The binder covers a largely hydrophobic surface of UDP-N-acetylglucosamine 2-epimerase from Xenorhabdus, made up of several strands and the helices and loops beside them. It is a 64-residue minibinder built from strands and loops. All structures and binding effects here are computed rather than measured, and may be mistaken.

Target sequence: MLKLGFVIGTRPEAIKCAIPIIEMRKDERFDPIIISTGQHDEMLHSTLSVFGITADIDLKVMRERQTISGVTHRILEGLSKVPIIQEIDAIVVHGDTASTVAGALYGFQNRIPVIHIEAGLRSGNLYSPFPEEGNRRLVAQISSLHRPIF

Starting binder: SDAFVMKVPSVSLSYSSEEGDSRVLALNGVYDLAISEEAIEVYDEDDKLLARFDFEERKLTIFN

Structure prediction before any mutation:
Amino acid sequence: MLKLGFVIGTRPEAIKCAIPIIEMRKDERFDPIIISTGQHDEMLHSTLSVFGITADIDLKVMRERQTISGVTHRILEGLSKVPIIQEIDAIVVHGDTASTVAGALYGFQNRIPVIHIEAGLRSGNLYSPFPEEGNRRLVAQISSLHRPIF
Amino acid sequence: SDAFVMKVPSVSLSYSSEEGDSRVLALNGVYDLAISEEAIEVYDEDDKLLARFDFEERKLTIFN
């Protein structure tokens, strides 16, 4: 049984991942695990509920006066403490949020294959949109860090 | 083997190994993301295999 860790932090991410997750759950070969980061906790929970699904794990990273770095840090720390994290065969991330970056970075650092869906269009300006373009570039660079295989 | 297949508007597949890693740079367009117990694969719209991560070998291969 293949365990796919879907790292989801926002309502748009939940919407885009919901159908794949529901369809995978009909197939006994797959165990899609919904890891909510808690970046947009209320909206994420209610959105998942509309699709008839719930998060399997909730990192609950929301804090008063959060910084972009602080959210990313807490997601990385939270992922390392997920009891089944060593059983995750692949990480799935969507879009360009802090949850996207943290999920991809965790997979990179822990030698877990990362699937990144719908990265968004690249802009010519690192700071526009902010921080999304920076996030897109970080995940792309993580995906390109390797020794050549020839 | 049967795979779970989904169409994606863009996709990147990456893996970091002790020996090195290869990535798929997804282009704008429709790709097939195929996931089975054996592999994660990305195909272009003409069913050409672009990348394969093999779960047993733990190896990401990129095809021309």

The starting design is the first running best, and each mutant is made from the running best and compared with it. Substitutions are always in the binder.

## Mutant 1: V11Q

V11Q, in strand 2, is expected to hurt binding. Valine grazes the target's Ile115 and His116, while glutamine reaches only His116, and the neighbouring binder loop rearranges its hydrogen bonds. Valine's preference for strands may matter more than these faint contacts.

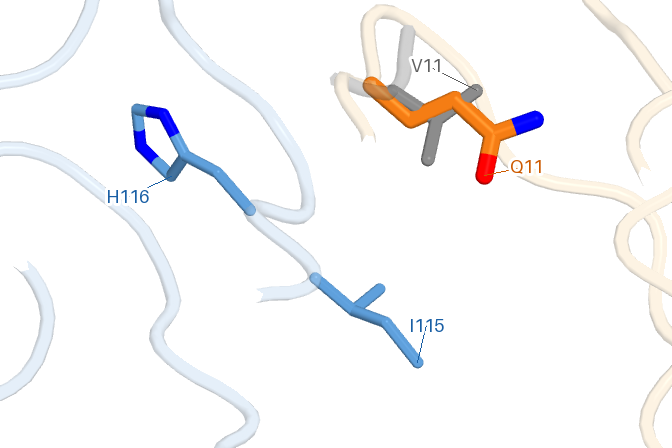
V11Q beside target Ile115 and His116, with the old side chain gray, the new one orange and target residues blue. The close-ups each come from a single predicted structure, whose polar contacts are dashed; only those that persist from model to model count as bonds in the text.

## Mutant 2: Y15F, E37R, F53N

Together, Y15F, E37R and F53N score far below the running best, and the binder cannot be placed reliably. Beforehand, Tyr15 and Phe53 both lie against target Pro113, and Glu37 against target Arg29. Losing a ring or pairing like charges could be responsible, but the effects are not separated.

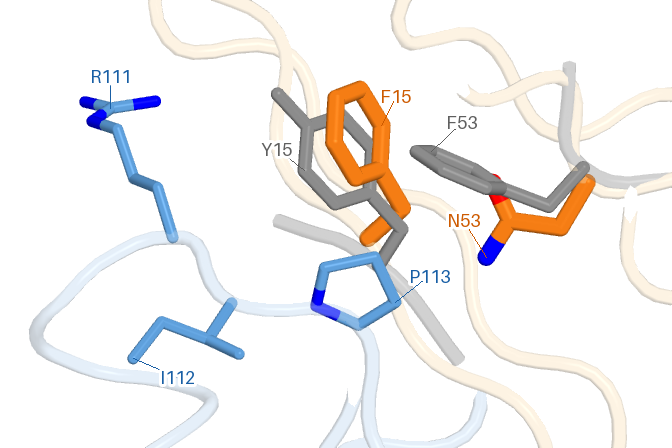
Y15F and F53N with target Arg111, Ile112 and Pro113.

## Mutant 3: E37L

E37L is predicted to bind better and becomes the running best. This loop position touches target Arg29 before and after, so leucine may suit the arginine's hydrocarbon stem better than a carboxylate does. Binder Ser10 also trades a hydrogen bond to the backbone of target Glu118 for one to Gly120.

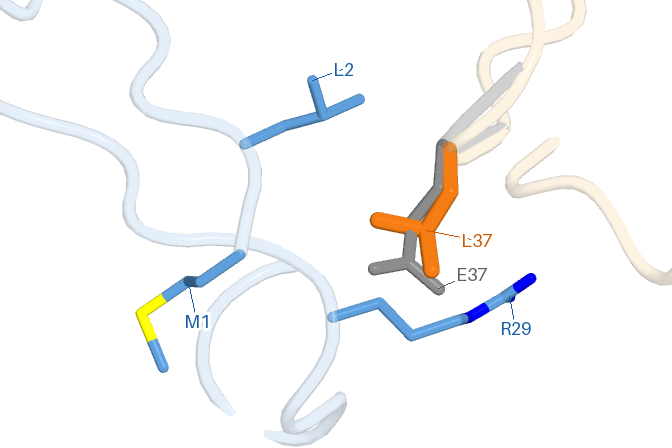
E37L with target Met1, Leu2 and Arg29.

## Mutant 4: Y15F

Y15F alone scores about level with the running best and is not kept. Either ring in strand 2 rests on target Arg111 and Pro113, so the hydroxyl appears dispensable. This substitution by itself is unlikely to explain mutant 2.

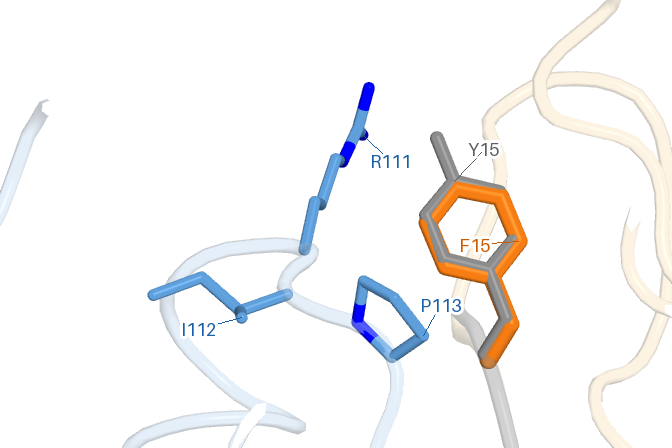
Y15F with target Arg111, Ile112 and Pro113.

## Mutant 5: F55V

With F55V, the design is predicted to bind worse. Phenylalanine in this loop spans target Leu2 and Asp89, whereas valine reaches only Leu2, and binder Ile40 loses target Pro113. The smaller side chain probably leaves this patch underfilled.

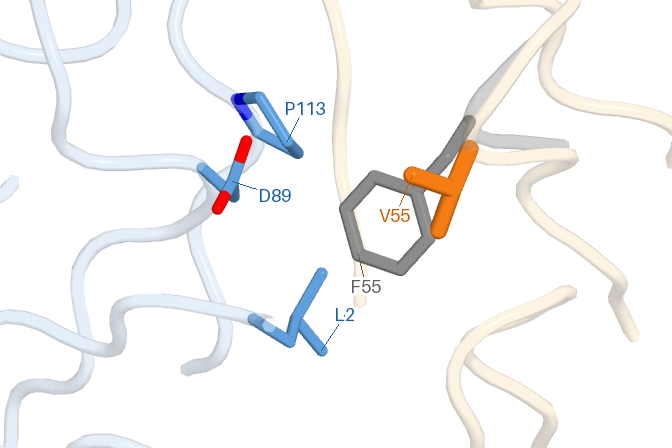
F55V with target Leu2, Asp89 and Pro113.

## Mutant 6: A3L, Y15V, F55L

Combining A3L, Y15V and F55L is expected to hurt greatly, leaving no dependable model of the complex. Ala3 only brushes target Arg29, but the other substitutions remove rings from target Arg111 and Pro113 and from Leu2 and Asp89. Lost aromatic coverage is a plausible cause, though no single change can be blamed.

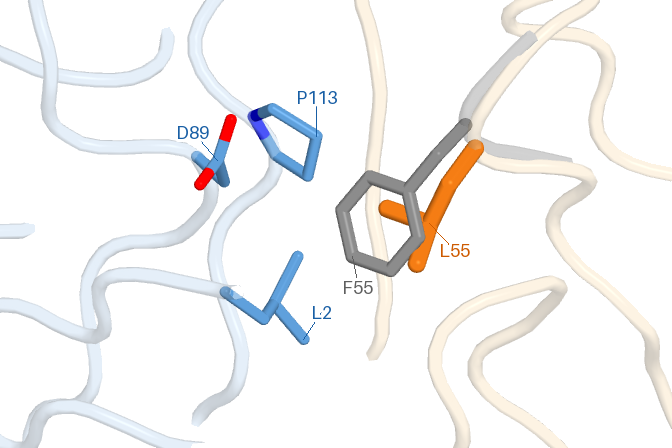
F55L with target Leu2, Asp89 and Pro113.

## Mutant 7: R23L

R23L, in strand 3, leaves predicted binding about unchanged and is dropped. Arginine lies along target Ile142, Ser143 and Ser144 and hydrogen bonds to the Ile142 backbone. Leucine gives these up while its backbone pairs with target His146, and binder Met6, Asp21 and Val24 gain contacts, which may compensate.

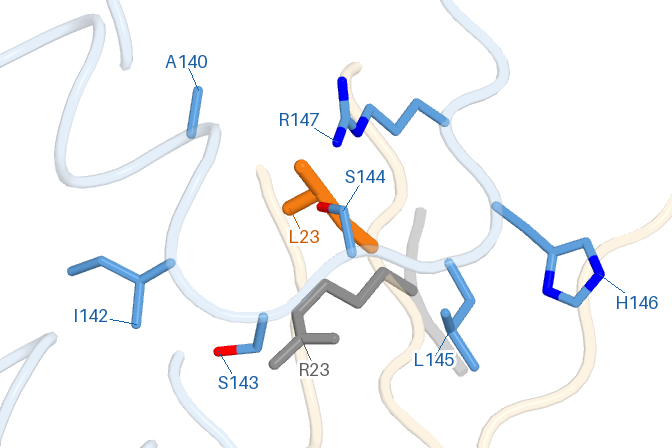
R23L with target Ile142, Ser143, Ser144 and His146.

## Mutant 8: S16K

S16K scores below the running best. Both side chains touch target Phe108 from strand 2, so the contacts do not explain the loss. Lysine's positive charge may be unwelcome near target Arg111.

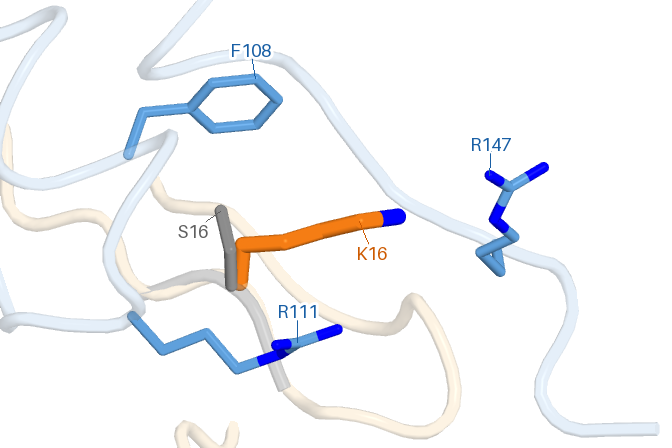
S16K with target Phe108, Arg111 and Arg147.

## Mutant 9: L25Q

L25Q is expected to make little difference and is not retained. Leucine in strand 3 barely reaches target Ala119 and Ala140, while glutamine touches Ile149 and pairs its backbone with Ser143. Additional contacts need not improve a prediction.

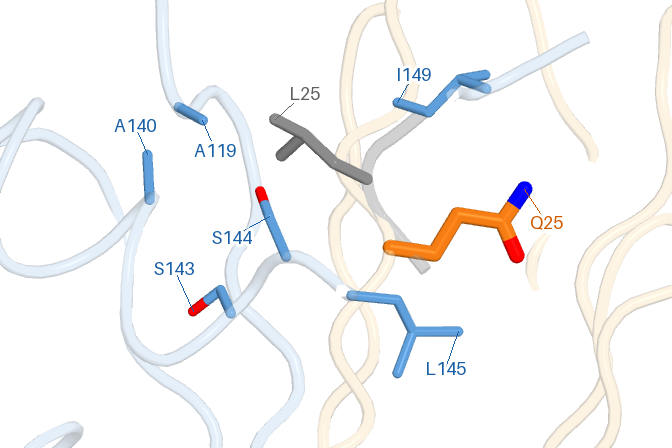
L25Q with target Ala119, Ala140, Ser143 and Ile149.

## Mutant 10: R23T

R23T scores above the running best and replaces it. Arginine's contacts along target Ile142 to Ser144 give way to a hydrogen bond from the binder backbone to Ser143. Binder Met6 gains target Ile117, and the Ser16 backbone bonds to target Arg111. Since leucine was neutral here, the benefit may come from threonine's compact, polar, strand-favouring side chain rather than simply from removing a charge.

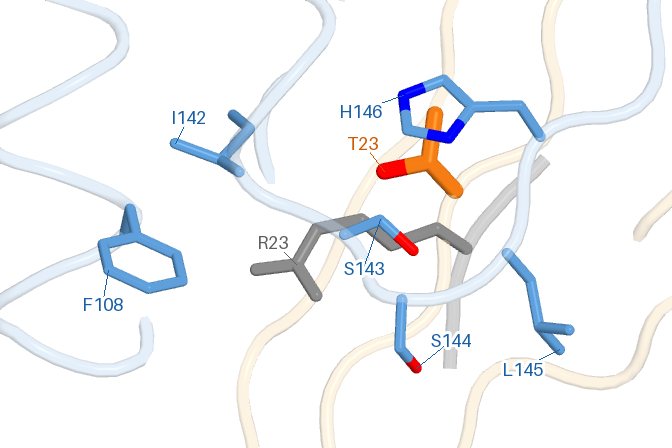
R23T with target Ile142, Ser143, Ser144 and His146.

## Mutant 11: S16P

S16P is expected to hurt. Proline keeps target Phe108 and touches Arg111, but the backbone hydrogen bonds from binder positions 16 and 17 to Arg111 disappear. Its ring constrains the backbone and probably distorts the strand.

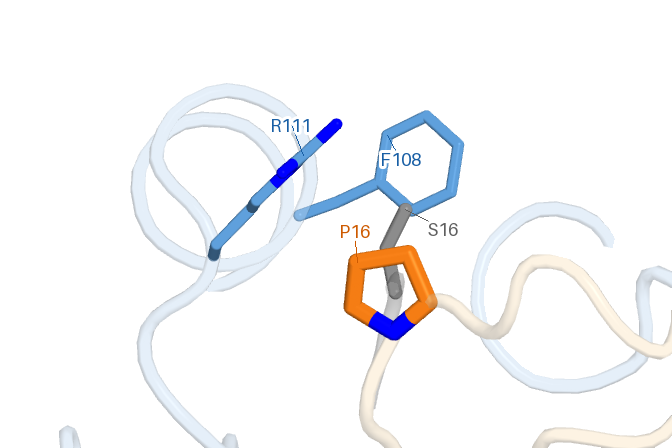
S16P with target Phe108 and Arg111.

## Mutant 12: L33Y

The L33Y mutant is predicted to bind far worse. Tyrosine in strand 4 keeps leucine's contact with target Ile115 and adds a hydrogen bond to the His116 backbone. However, binder Ser10 loses its backbone pairing with target Glu118, and Ser16 its bond to Arg111. The larger ring may push the surrounding interface out of alignment.

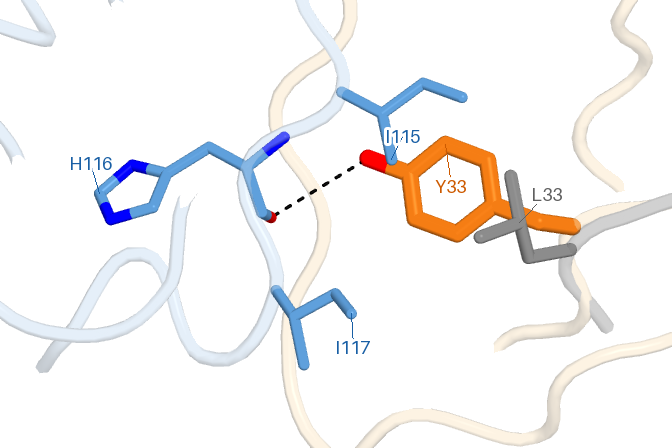
L33Y with target Ile115, His116 and Ile117.

## Mutant 13: Y15L, N28V, L33K

Y15L, N28V and L33K jointly score far below the running best, with no trustworthy placement. The original residues touch target Arg111 and Pro113, Phe150, and Ile115, respectively. Removing a ring and putting a charge against isoleucine are both plausible costs, but neither is isolated.

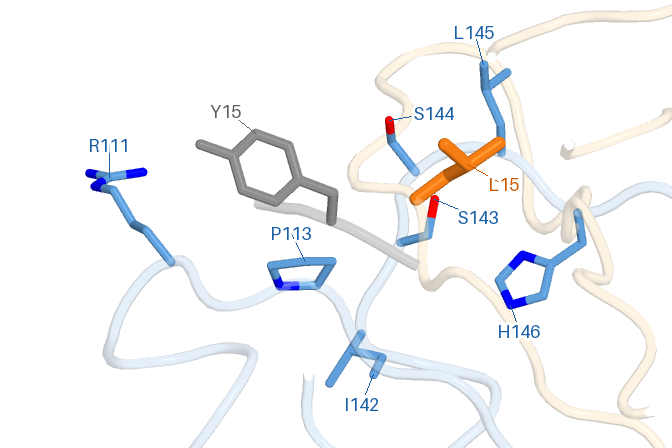
Y15L, laid onto the earlier design's pose, with target Arg111 and Pro113.

## Mutant 14: D2N, V24L, L27E

The set D2N, V24L and L27E is expected to help, and all three enter the running best. Position 2 keeps its backbone bond to target Arg29, position 24 has no lasting contact either way, and loop position 27 keeps target Gly120 but loses Phe150. Binder Ser14 gains target Phe108, and Tyr15 gains Ile112. The binder may sit more snugly, but no substitution can be credited individually.

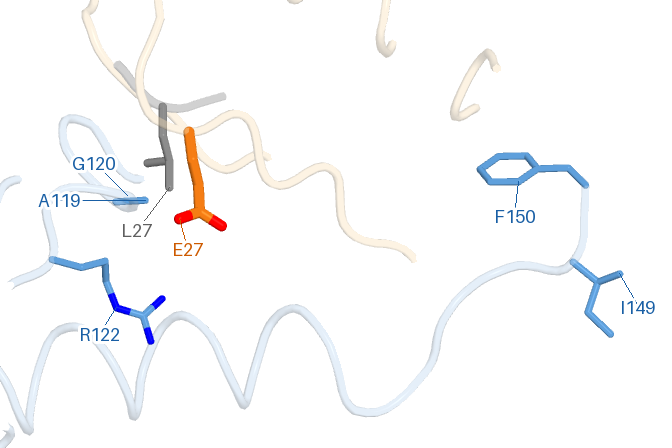
L27E with target Gly120, Arg122 and Phe150.

## Mutant 15: R58Q

Predicted binding is about the same with R58Q, which is not adopted. Arginine in strand 7 hydrogen bonds to the backbone of target Arg111, whereas glutamine only skims that residue. The bond apparently contributes little.

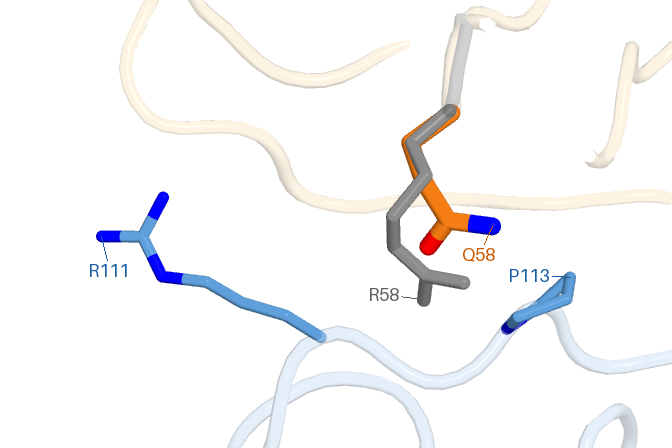
R58Q with target Arg111 and Pro113.

## Mutant 16: I35T

I35T is expected to hurt severely, and the binder's position becomes uncertain. Isoleucine in strand 4 makes only light contacts, but its target neighbours are all hydrophobic: Leu2, Leu4, Met24, Phe30 and Ile115. Threonine probably leaves a gap and buries a hydroxyl without a partner.

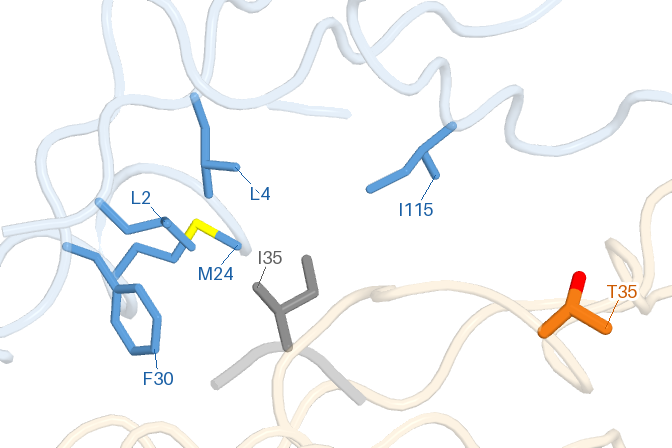
I35T, laid onto the earlier design's pose, with target Leu2, Leu4, Met24, Phe30 and Ile115.

## Mutant 17: S10N

S10N scores below the running best. Serine nestles against the target loop from Glu118 to Gly120, hydrogen bonding to the backbones of Ala119 and Gly120. Asparagine retains only the backbone pairing with Glu118, suggesting that it is too long to fit this turn as serine does.

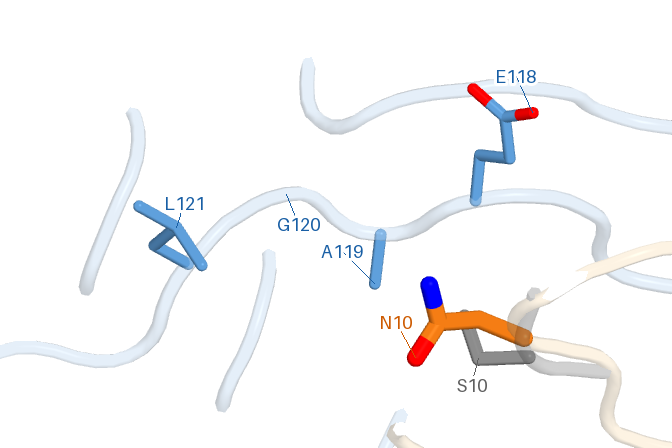
S10N with target Glu118, Ala119 and Gly120.

## Mutant 18: V8I, T23R, E27D

With V8I, T23R and E27D, the design is predicted to bind worse. Position 8 in strand 1 loses target Ile117, as does binder Met6. Arg23 touches target Ala140 and Ser143 without threonine's hydrogen bond, while Asp27 keeps Gly120. The result agrees with the earlier preference for Thr23, although the other changes may contribute.

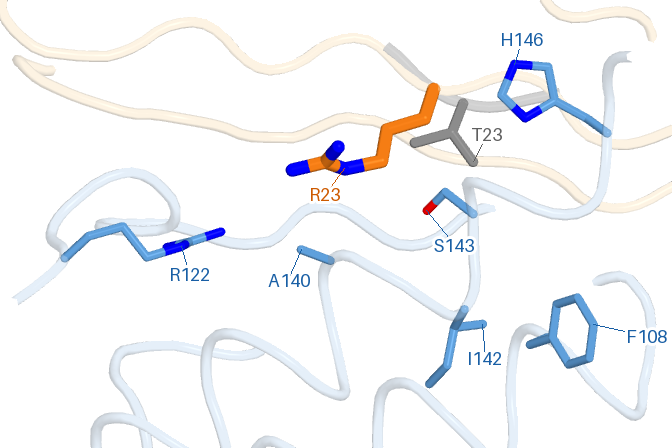
T23R with target Ala140, Ile142 and Ser143.

## The resulting design

Mutant 14 is the best overall, carrying D2N, R23T, V24L, L27E and E37L. It scores far above the starting design, and its interface is predicted with confidence.

Final binder: SNAFVMKVPSVSLSYSSEEGDSTLLAENGVYDLAISLEAIEVYDEDDKLLARFDFEERKLTIFN

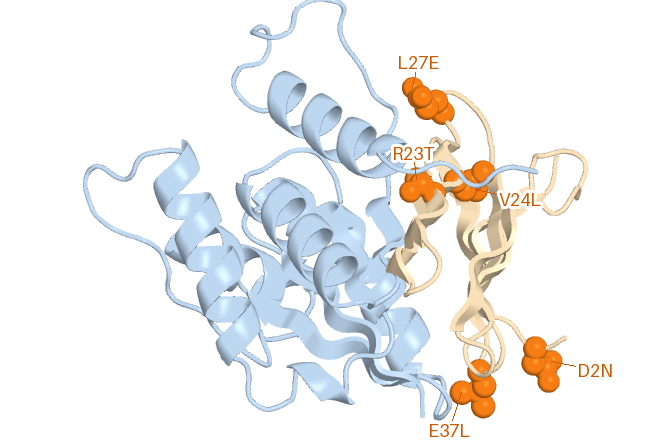
The final complex, with the target pale blue, the binder pale orange and side chains that differ from the start as orange spheres.

## What the predictions favour

The modelled interface rests on backbone pairing of binder Ser10, Ser12 and Ser14 with target Glu118, His116 and Val114, flanked by hydrophobic contacts. The predictions favour isoleucine at binder position 35 in the target's nonpolar patch, leucine at 33 against Ile115, phenylalanine at 55 over Leu2 and Asp89, and either tyrosine or phenylalanine at 15 over Arg111 and Pro113. Binder Phe4, Met6, Val8, Ile40 and Phe53 also cover nonpolar surface, though none is tested alone.

Elsewhere they favour serine at binder positions 10 and 16, valine at 11, threonine at 23 and leucine at 37, while 25 and 58 tolerate glutamine. They disfavour a polar residue at 35, a bulky ring at 33, a small side chain at 55, lysine or proline at 16, and longer polar side chains at 10 and 11.